Student: The target is an ACT domain-containing protein from a Thermoplasmata archaeon.

Target sequence: MKQFDIQISKKPSAIAGIAEALAQNGVSIRGISSETTGNNIVVKIITDDEATTRSALVKKKATFSEREALSVVIHDRPGEIAKLTRRLARRMVLIQSIYMLSREGGMTEVAFTADDMEKAQAVLKAWKG

Starting minibinder: SEVERQAEELIEQGKRYEDDPEALLRFVMDNMDRVNELRRKDPEPGGELLLALAEQLPEAFSQ

The predicted pose of the binder on its target:
Amino acid sequence: MKQFDIQISKKPSAIAGIAEALAQNGVSIRGISSETTGNNIVVKIITDDEATTRSALVKKKATFSEREALSVVIHDRPGEIAKLTRRLARRMVLIQSIYMLSREGGMTEVAFTADDMEKAQAVLKAWKG
Amino acid sequence: SEVERQAEELIEQGKRYEDDPEALLRFVMDNMDRVNELRRKDPEPGGELLLALAEQLPEAFSQ
């Protein structure tokens, strides 16, 4: 799944413009995060329609980039995120963004990005839950 | 406005989890449908809500 990294100023009008563009095109946000870089902020989103998101951001002339995020299904209980984070850290992999996307049947869908996505993917292949 | 009031309520509720990154993630997941509803109704307070939640989350995991 794609994560969209949208660079904006820290003004309400900037984020309102992005929120409006997505809403006008029927796009729902599934997850949100951010990173501060000096006087700007990078808003990070996972959406339910990647092609429409891209199209809306291009039309808005937003400054954005895309990267692939990994997803995993974990148990919906305290400590499961910490367990995942700890296993990544043992392989020297740092999470850069993380999202809980949905809950169903005692399980949670989690997405994340990391500094070393190949090692992250290897950790997920060995993941038992 | 009603959107402003509800957005402020969600922002305040999120602050309760500032020391618990996993609980904050769960709070955001559990309320994302409401966040999407509010931003569709009124993009300015809805946008402020999105930004406030986004800023709380990186602080919880950027350590």
């Amino acid at each position: 799944m794609k994560q969209f990294d949208i660079q904006i100023s820290k003004k309400p009008s900037a984020i309102a413009g992005i929120a409006e563009a997505l809403a006008q095109n029927g796009v729902s946000i599934r997850g949100i995060s951010s990173e501060t870089t000096g006087n700007n902020i990078v808003v990070k989103i996972i959406t339910d329609d990647e092609a429409t998101t891209r199209s809306a951001l291009v039309k808005k002339k937003a400054t954005f980039s895309e990267r692939e995020a990994l997803s995993v299904v974990i148990h919906d209980r305290p400590g499961e995120i910490a367990k995942l984070t700890r296993r990544l850290a043992r392989r020297m992999v740092l999470i850069q963004s993380i999202y809980m996307l949905s809950r169903e049947g005692g399980m949670t869908e989690v997405a994340f990005t990391a500094d070393d996505m190949e090692k992250a993917q290897a950790v997920l292949k060995a993941w038992k839950g | 406005s009603e959107v402003e009031r509800q957005a402020e309520e969600l922002i305040e509720q999120g602050k309760r989890y500032e020391d618990d990154p996993e609980a904050l993630l769960r709070f955001v997941m559990d309320n994302m449908d409401r966040v999407n509803e509010l931003r569709r109704k009124d993009p300015e307070p809805g946008g402020e809500l999105l930004l406030a939640l986004a800023e709380q989350l990186p602080e919880a995991f950027s350590q």

Tutor: Every structure here, and every gain, loss or tie, is computed rather than measured.

Student: The first candidate is E22L/E48P. Binder E22 touches target P78 and I81 and hydrogen-bonds to the G79 backbone, while E48 touches target P12. What happens?

Tutor: A large predicted loss, with no reliable pose. Leucine cannot make that side-chain bond, and proline may disturb helix 3; either could be responsible.

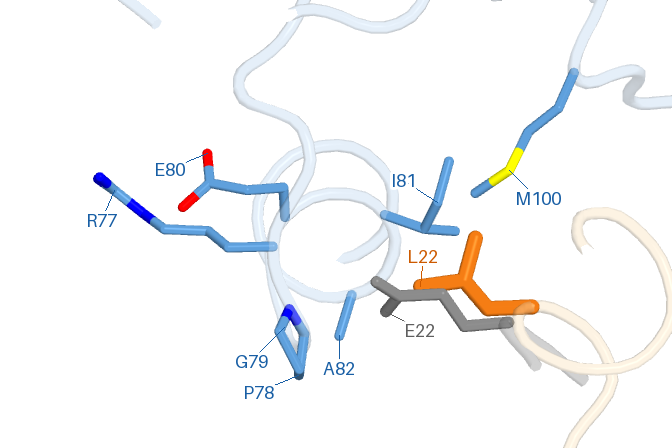
E22L overlaid on the earlier pose near target P78, G79 and I81, with the old side chain gray, the new orange and target residues blue. These views use one predicted model apiece and draw its polar contacts as dashes; the description keeps to bonds found in a majority of the models.

Student: And E22V/L25M? Binder L25 lies against target I98 and M100.

Tutor: It badly underperforms in silico. The pose shifts: M25 adds target Y99, but V22 keeps only I81. Losing the backbone bond may matter, though the edits are not separated.

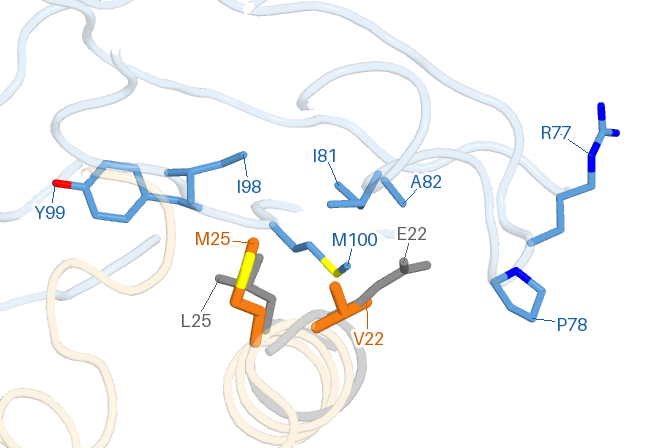
E22V/L25M beside target P78, I81 and I98 to M100.

Student: What about R39Q? That arginine hydrogen-bonds to the backbone of target A19 and V27 and touches A19 and I29.

Tutor: It is predicted to be tolerated, without displacing the starting design. Q39 just rests against A19, so those bonds seem dispensable.

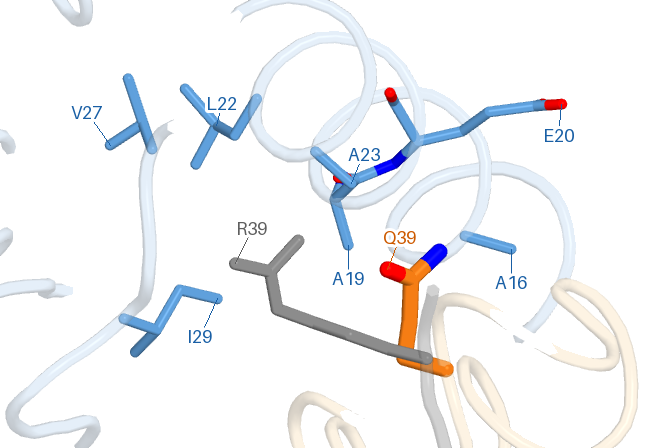
R39Q near target A19, V27 and I29.

Student: R40N replaces an arginine that touches target A23 and hydrogen-bonds to S28. How does it fare?

Tutor: It is much less likely to bind, by the model, and finds no convincing placement. Asparagine may be too short to reach those partners.

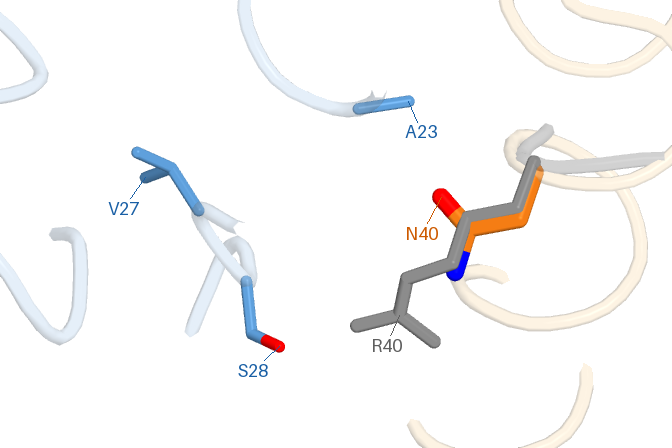
R40N overlaid on the earlier pose near target A23 and S28.

Student: Next is E22G/L25A/D30Q/M32F. Binder D30 forms a salt bridge with target R103, and M32 touches target I29 and R30.

Tutor: The predicted loss is large, and the pose uncertain. Trimming two interface side chains, removing a charge and adding bulk could each contribute.

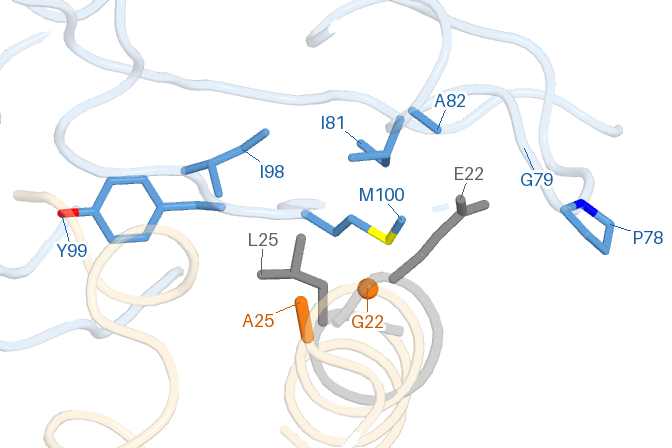
E22G and L25A overlaid on the earlier pose near target P78, I81, I98 and M100.

Student: What of N36W/R39Y/L51F/A54Q? Binder N36 touches target S28 and bonds to the I29 backbone, L51 meets target I15 and I41, and A54 nestles against target I32 to S34.

Tutor: It is predicted to be very damaging. The binder docks differently, with W36 near target D5 to Q7 and T63 to S65, Y39 bonding to E35, F51 by N39 and N40, and Q54 by Q7. The original site may not accommodate so much bulk.

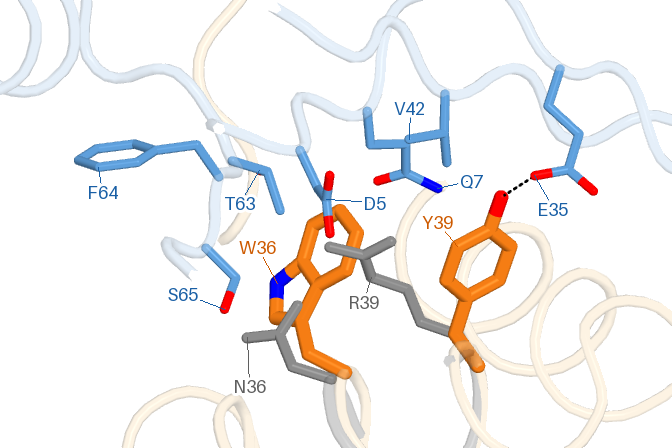
N36W and R39Y near target Q7, E35, V42 and F64, with the old binder overlaid on the new pose.

Student: And E12Q/E55M? Binder E12 has no lasting target contact; E55 forms a salt bridge with target K10 and touches I41.

Tutor: It outperforms the start in silico and becomes the current lead. M55 keeps I41 without the salt bridge, and Q12 stays off the interface. Methionine may suit that nonpolar neighbor, but neither edit can take sole credit.

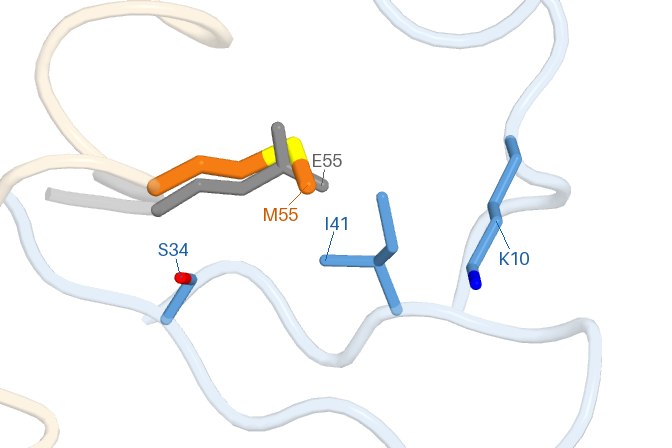
E55M beside target K10, S34 and I41.

Student: What does M29H/E59A do? Binder M29 spans target M100 to R103 and T108, while E59 has no regular partner.

Tutor: It underperforms the current lead in silico. H29 bonds to the M100 backbone but loses L101 and T108, and binder R26 loses its salt bridge with target D76. Flexible methionine probably covers this strand surface better, though E59A may contribute.

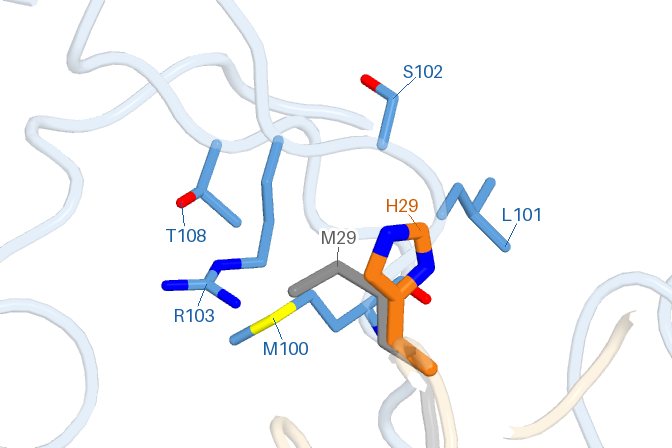
M29H against target M100 to R103 and T108.

Student: How about P43Y/L50M? Binder P43 touches target E20, and L50 sits against the target's hydrophobic patch around I29 and I32.

Tutor: A large predicted loss, with no dependable pose. Tyrosine might crowd the start of helix 3, or methionine might fit the patch poorly.

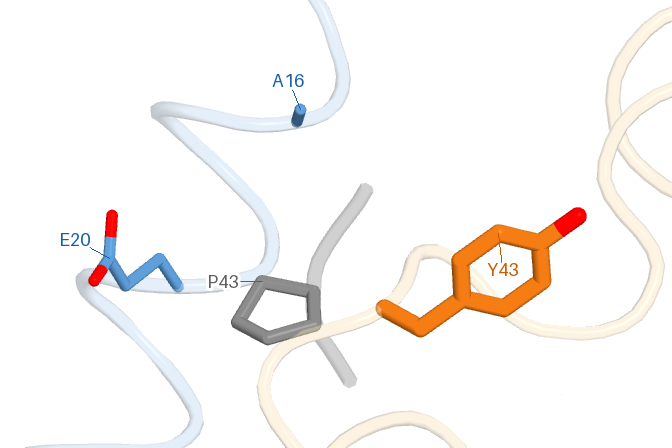
P43Y overlaid on the earlier pose near target A16 and E20.

Student: L57V shortens a side chain touching target I32. What follows?

Tutor: This candidate is far less likely to bind, by the model, and no pose is trustworthy. With these neighbors, the shorter valine may leave a gap over I32.

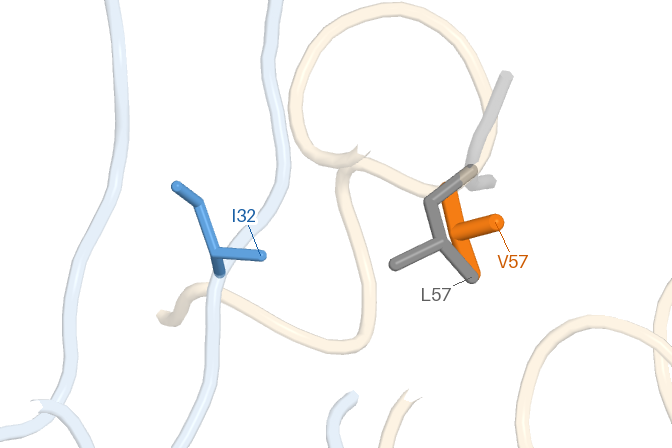
L57V overlaid on the earlier pose beside target I32.

Student: And P58G? In the current lead, that proline only grazes target S33.

Tutor: A predicted gain, so it is carried forward. G58 merely brushes S33 and S34, but binder A54 gains a backbone-to-backbone hydrogen bond with S34, L25 reaches target Y99, and L51 reaches target I8. Removing the rigid ring may let helix 3 settle against the strand.

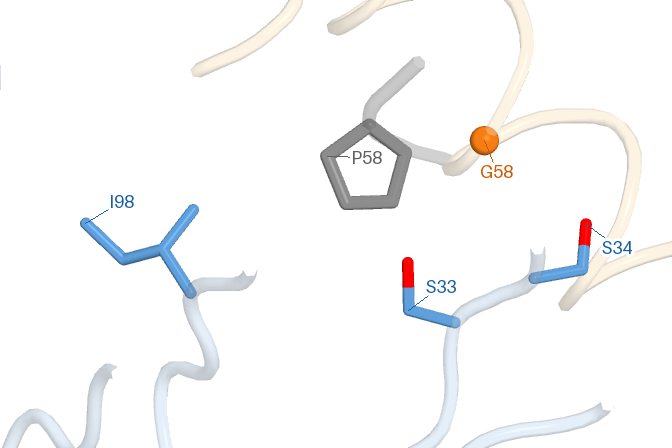
P58G near target S33, S34 and I98.

Student: What about R39I/E44K/L50V/L57V? Besides its backbone bonds, binder R39 now touches target A19, A23 and I29. E44 skims target A16, L50 meets I15, I29 and I32, and L57 meets I32.

Tutor: The set is predicted to be advantageous and becomes the current lead. I39 touches A19, K44 still skims A16, V50 keeps I29, and V57 moves to S33. Several contacts disappear, including binder M55 with target I41, so contacts hardly explain the gain. Binder L53 now covers target I32, perhaps explaining why L57V is acceptable here.

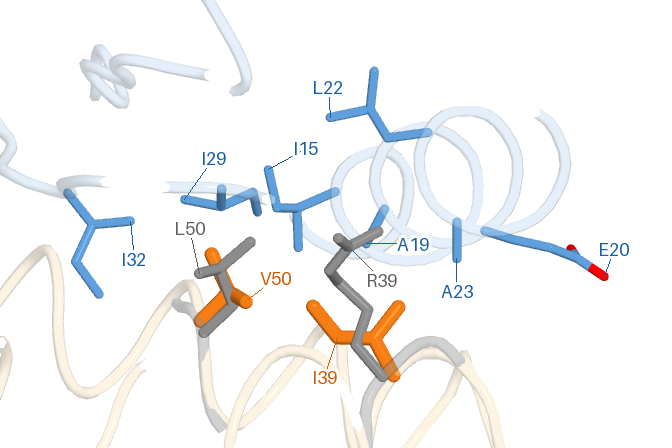
R39I and L50V near target I15, A19, I29 and I32.

Student: Next is L25F/M55L. Binder L25 touches target I98 and M100, while M55 now just brushes target S34 and T36.

Tutor: The prediction is essentially unchanged, and the current lead stays. F25 keeps both partners and L55 remains peripheral. Binder F61 adds target I95 and Q96, without evident benefit.

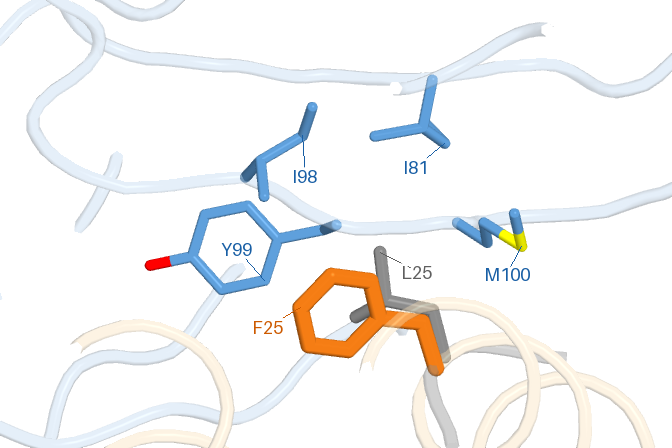
L25F beside target I81, I98 and M100.

Student: And L25F alone, against the same target I98 and M100?

Tutor: It is predicted to be tolerated, but is not adopted. The same contacts appear, suggesting this hydrophobic spot accepts a ring and M55L makes little difference.

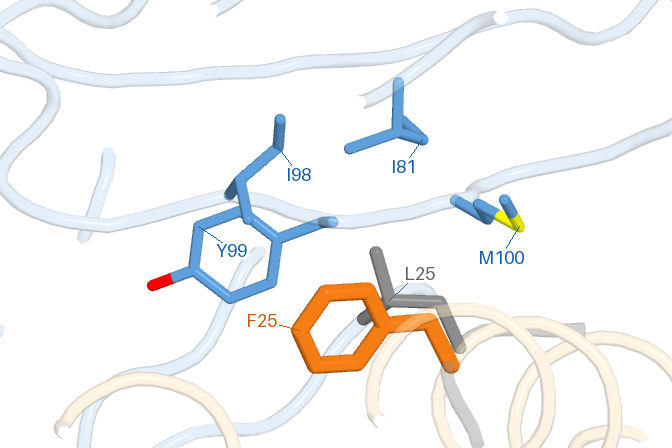
L25F near target I98, Y99 and M100.

Student: What does N36H/F61Y do? Binder N36 still touches target S28 and bonds to the I29 backbone, and F61 rests on target I98.

Tutor: It underperforms heavily in silico. Neither new residue holds a lasting contact, and binder M29 and M32 lose target T108 and R30, respectively. Histidine may miss asparagine's bonding geometry, or tyrosine's hydroxyl may suit the nonpolar contact poorly.

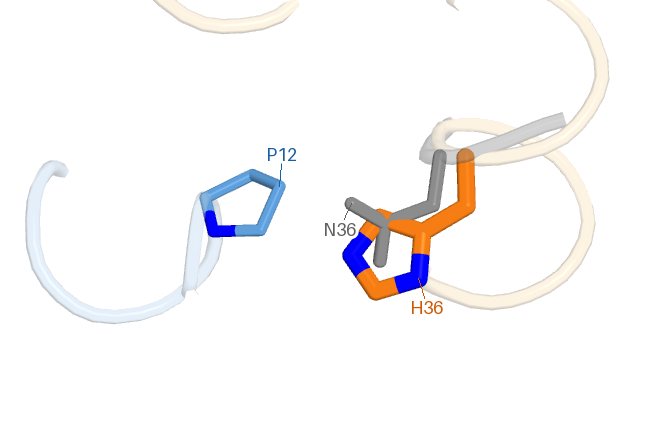
N36H with target P12, the old binder overlaid on the new pose.

Student: And E22Q? The glutamate touches target P78, G79 and I81 and bonds to the G79 backbone.

Tutor: A predicted tie, so the current lead stands. Q22 hydrogen-bonds to the backbone of target R77, G79, E80 and I81, while binder R26 loses target M100 and V50 loses target I29. Hydrogen bonding at this reach seems to matter more than charge.

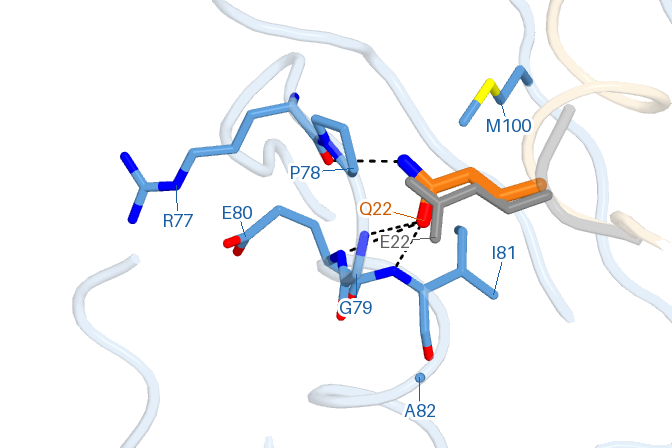
E22Q beside target R77 to A82 and M100.

Student: Which design comes out best overall?

Tutor: The one carrying E12Q/R39I/E44K/L50V/E55M/L57V/P58G, a large predicted gain over the start, with a confidently modelled interface.

Final sequence: SEVERQAEELIQQGKRYEDDPEALLRFVMDNMDRVNELIRKDPKPGGELVLALAMQVGEAFSQ

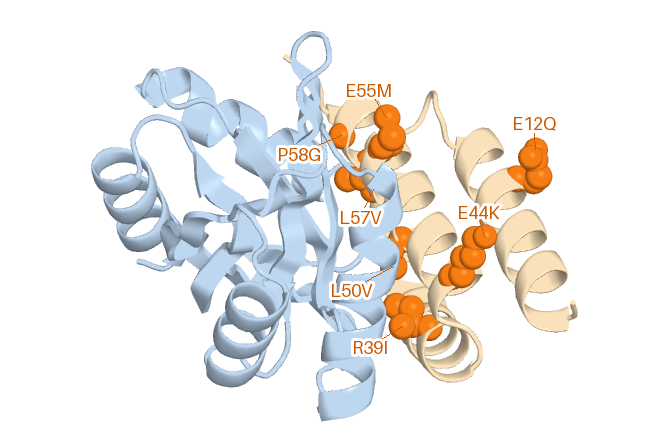
The final complex, with the target pale blue, the binder pale orange and side chains differing from the start as orange spheres.

Student: So what does this target want from a binder?

Tutor: On helix 2, the predictions favor glutamate or glutamine at 22 for the target backbone around G79, leucine or phenylalanine at 25 for target I98 and M100, and methionine at 29 along target M100 to R103. The best design also keeps R26 and D30 paired with target D76 and R103, M32 against target I29 to I32, and N36 bonded to the target's I29 backbone. Position 39 does not need arginine.

On helix 3, they favor nonpolar side chains: V50, L51 and L53 over target I29, I15 and I32, and F61 on target I98. Small A54 lies against the target strand at S34, and glycine is favored over proline at 58.

They argue against shortening R40 or making L57V on its own in the designs where those were tried. Nonpolar residues at 22 and rings at 36 or 43 also look risky, though each appears only alongside other edits.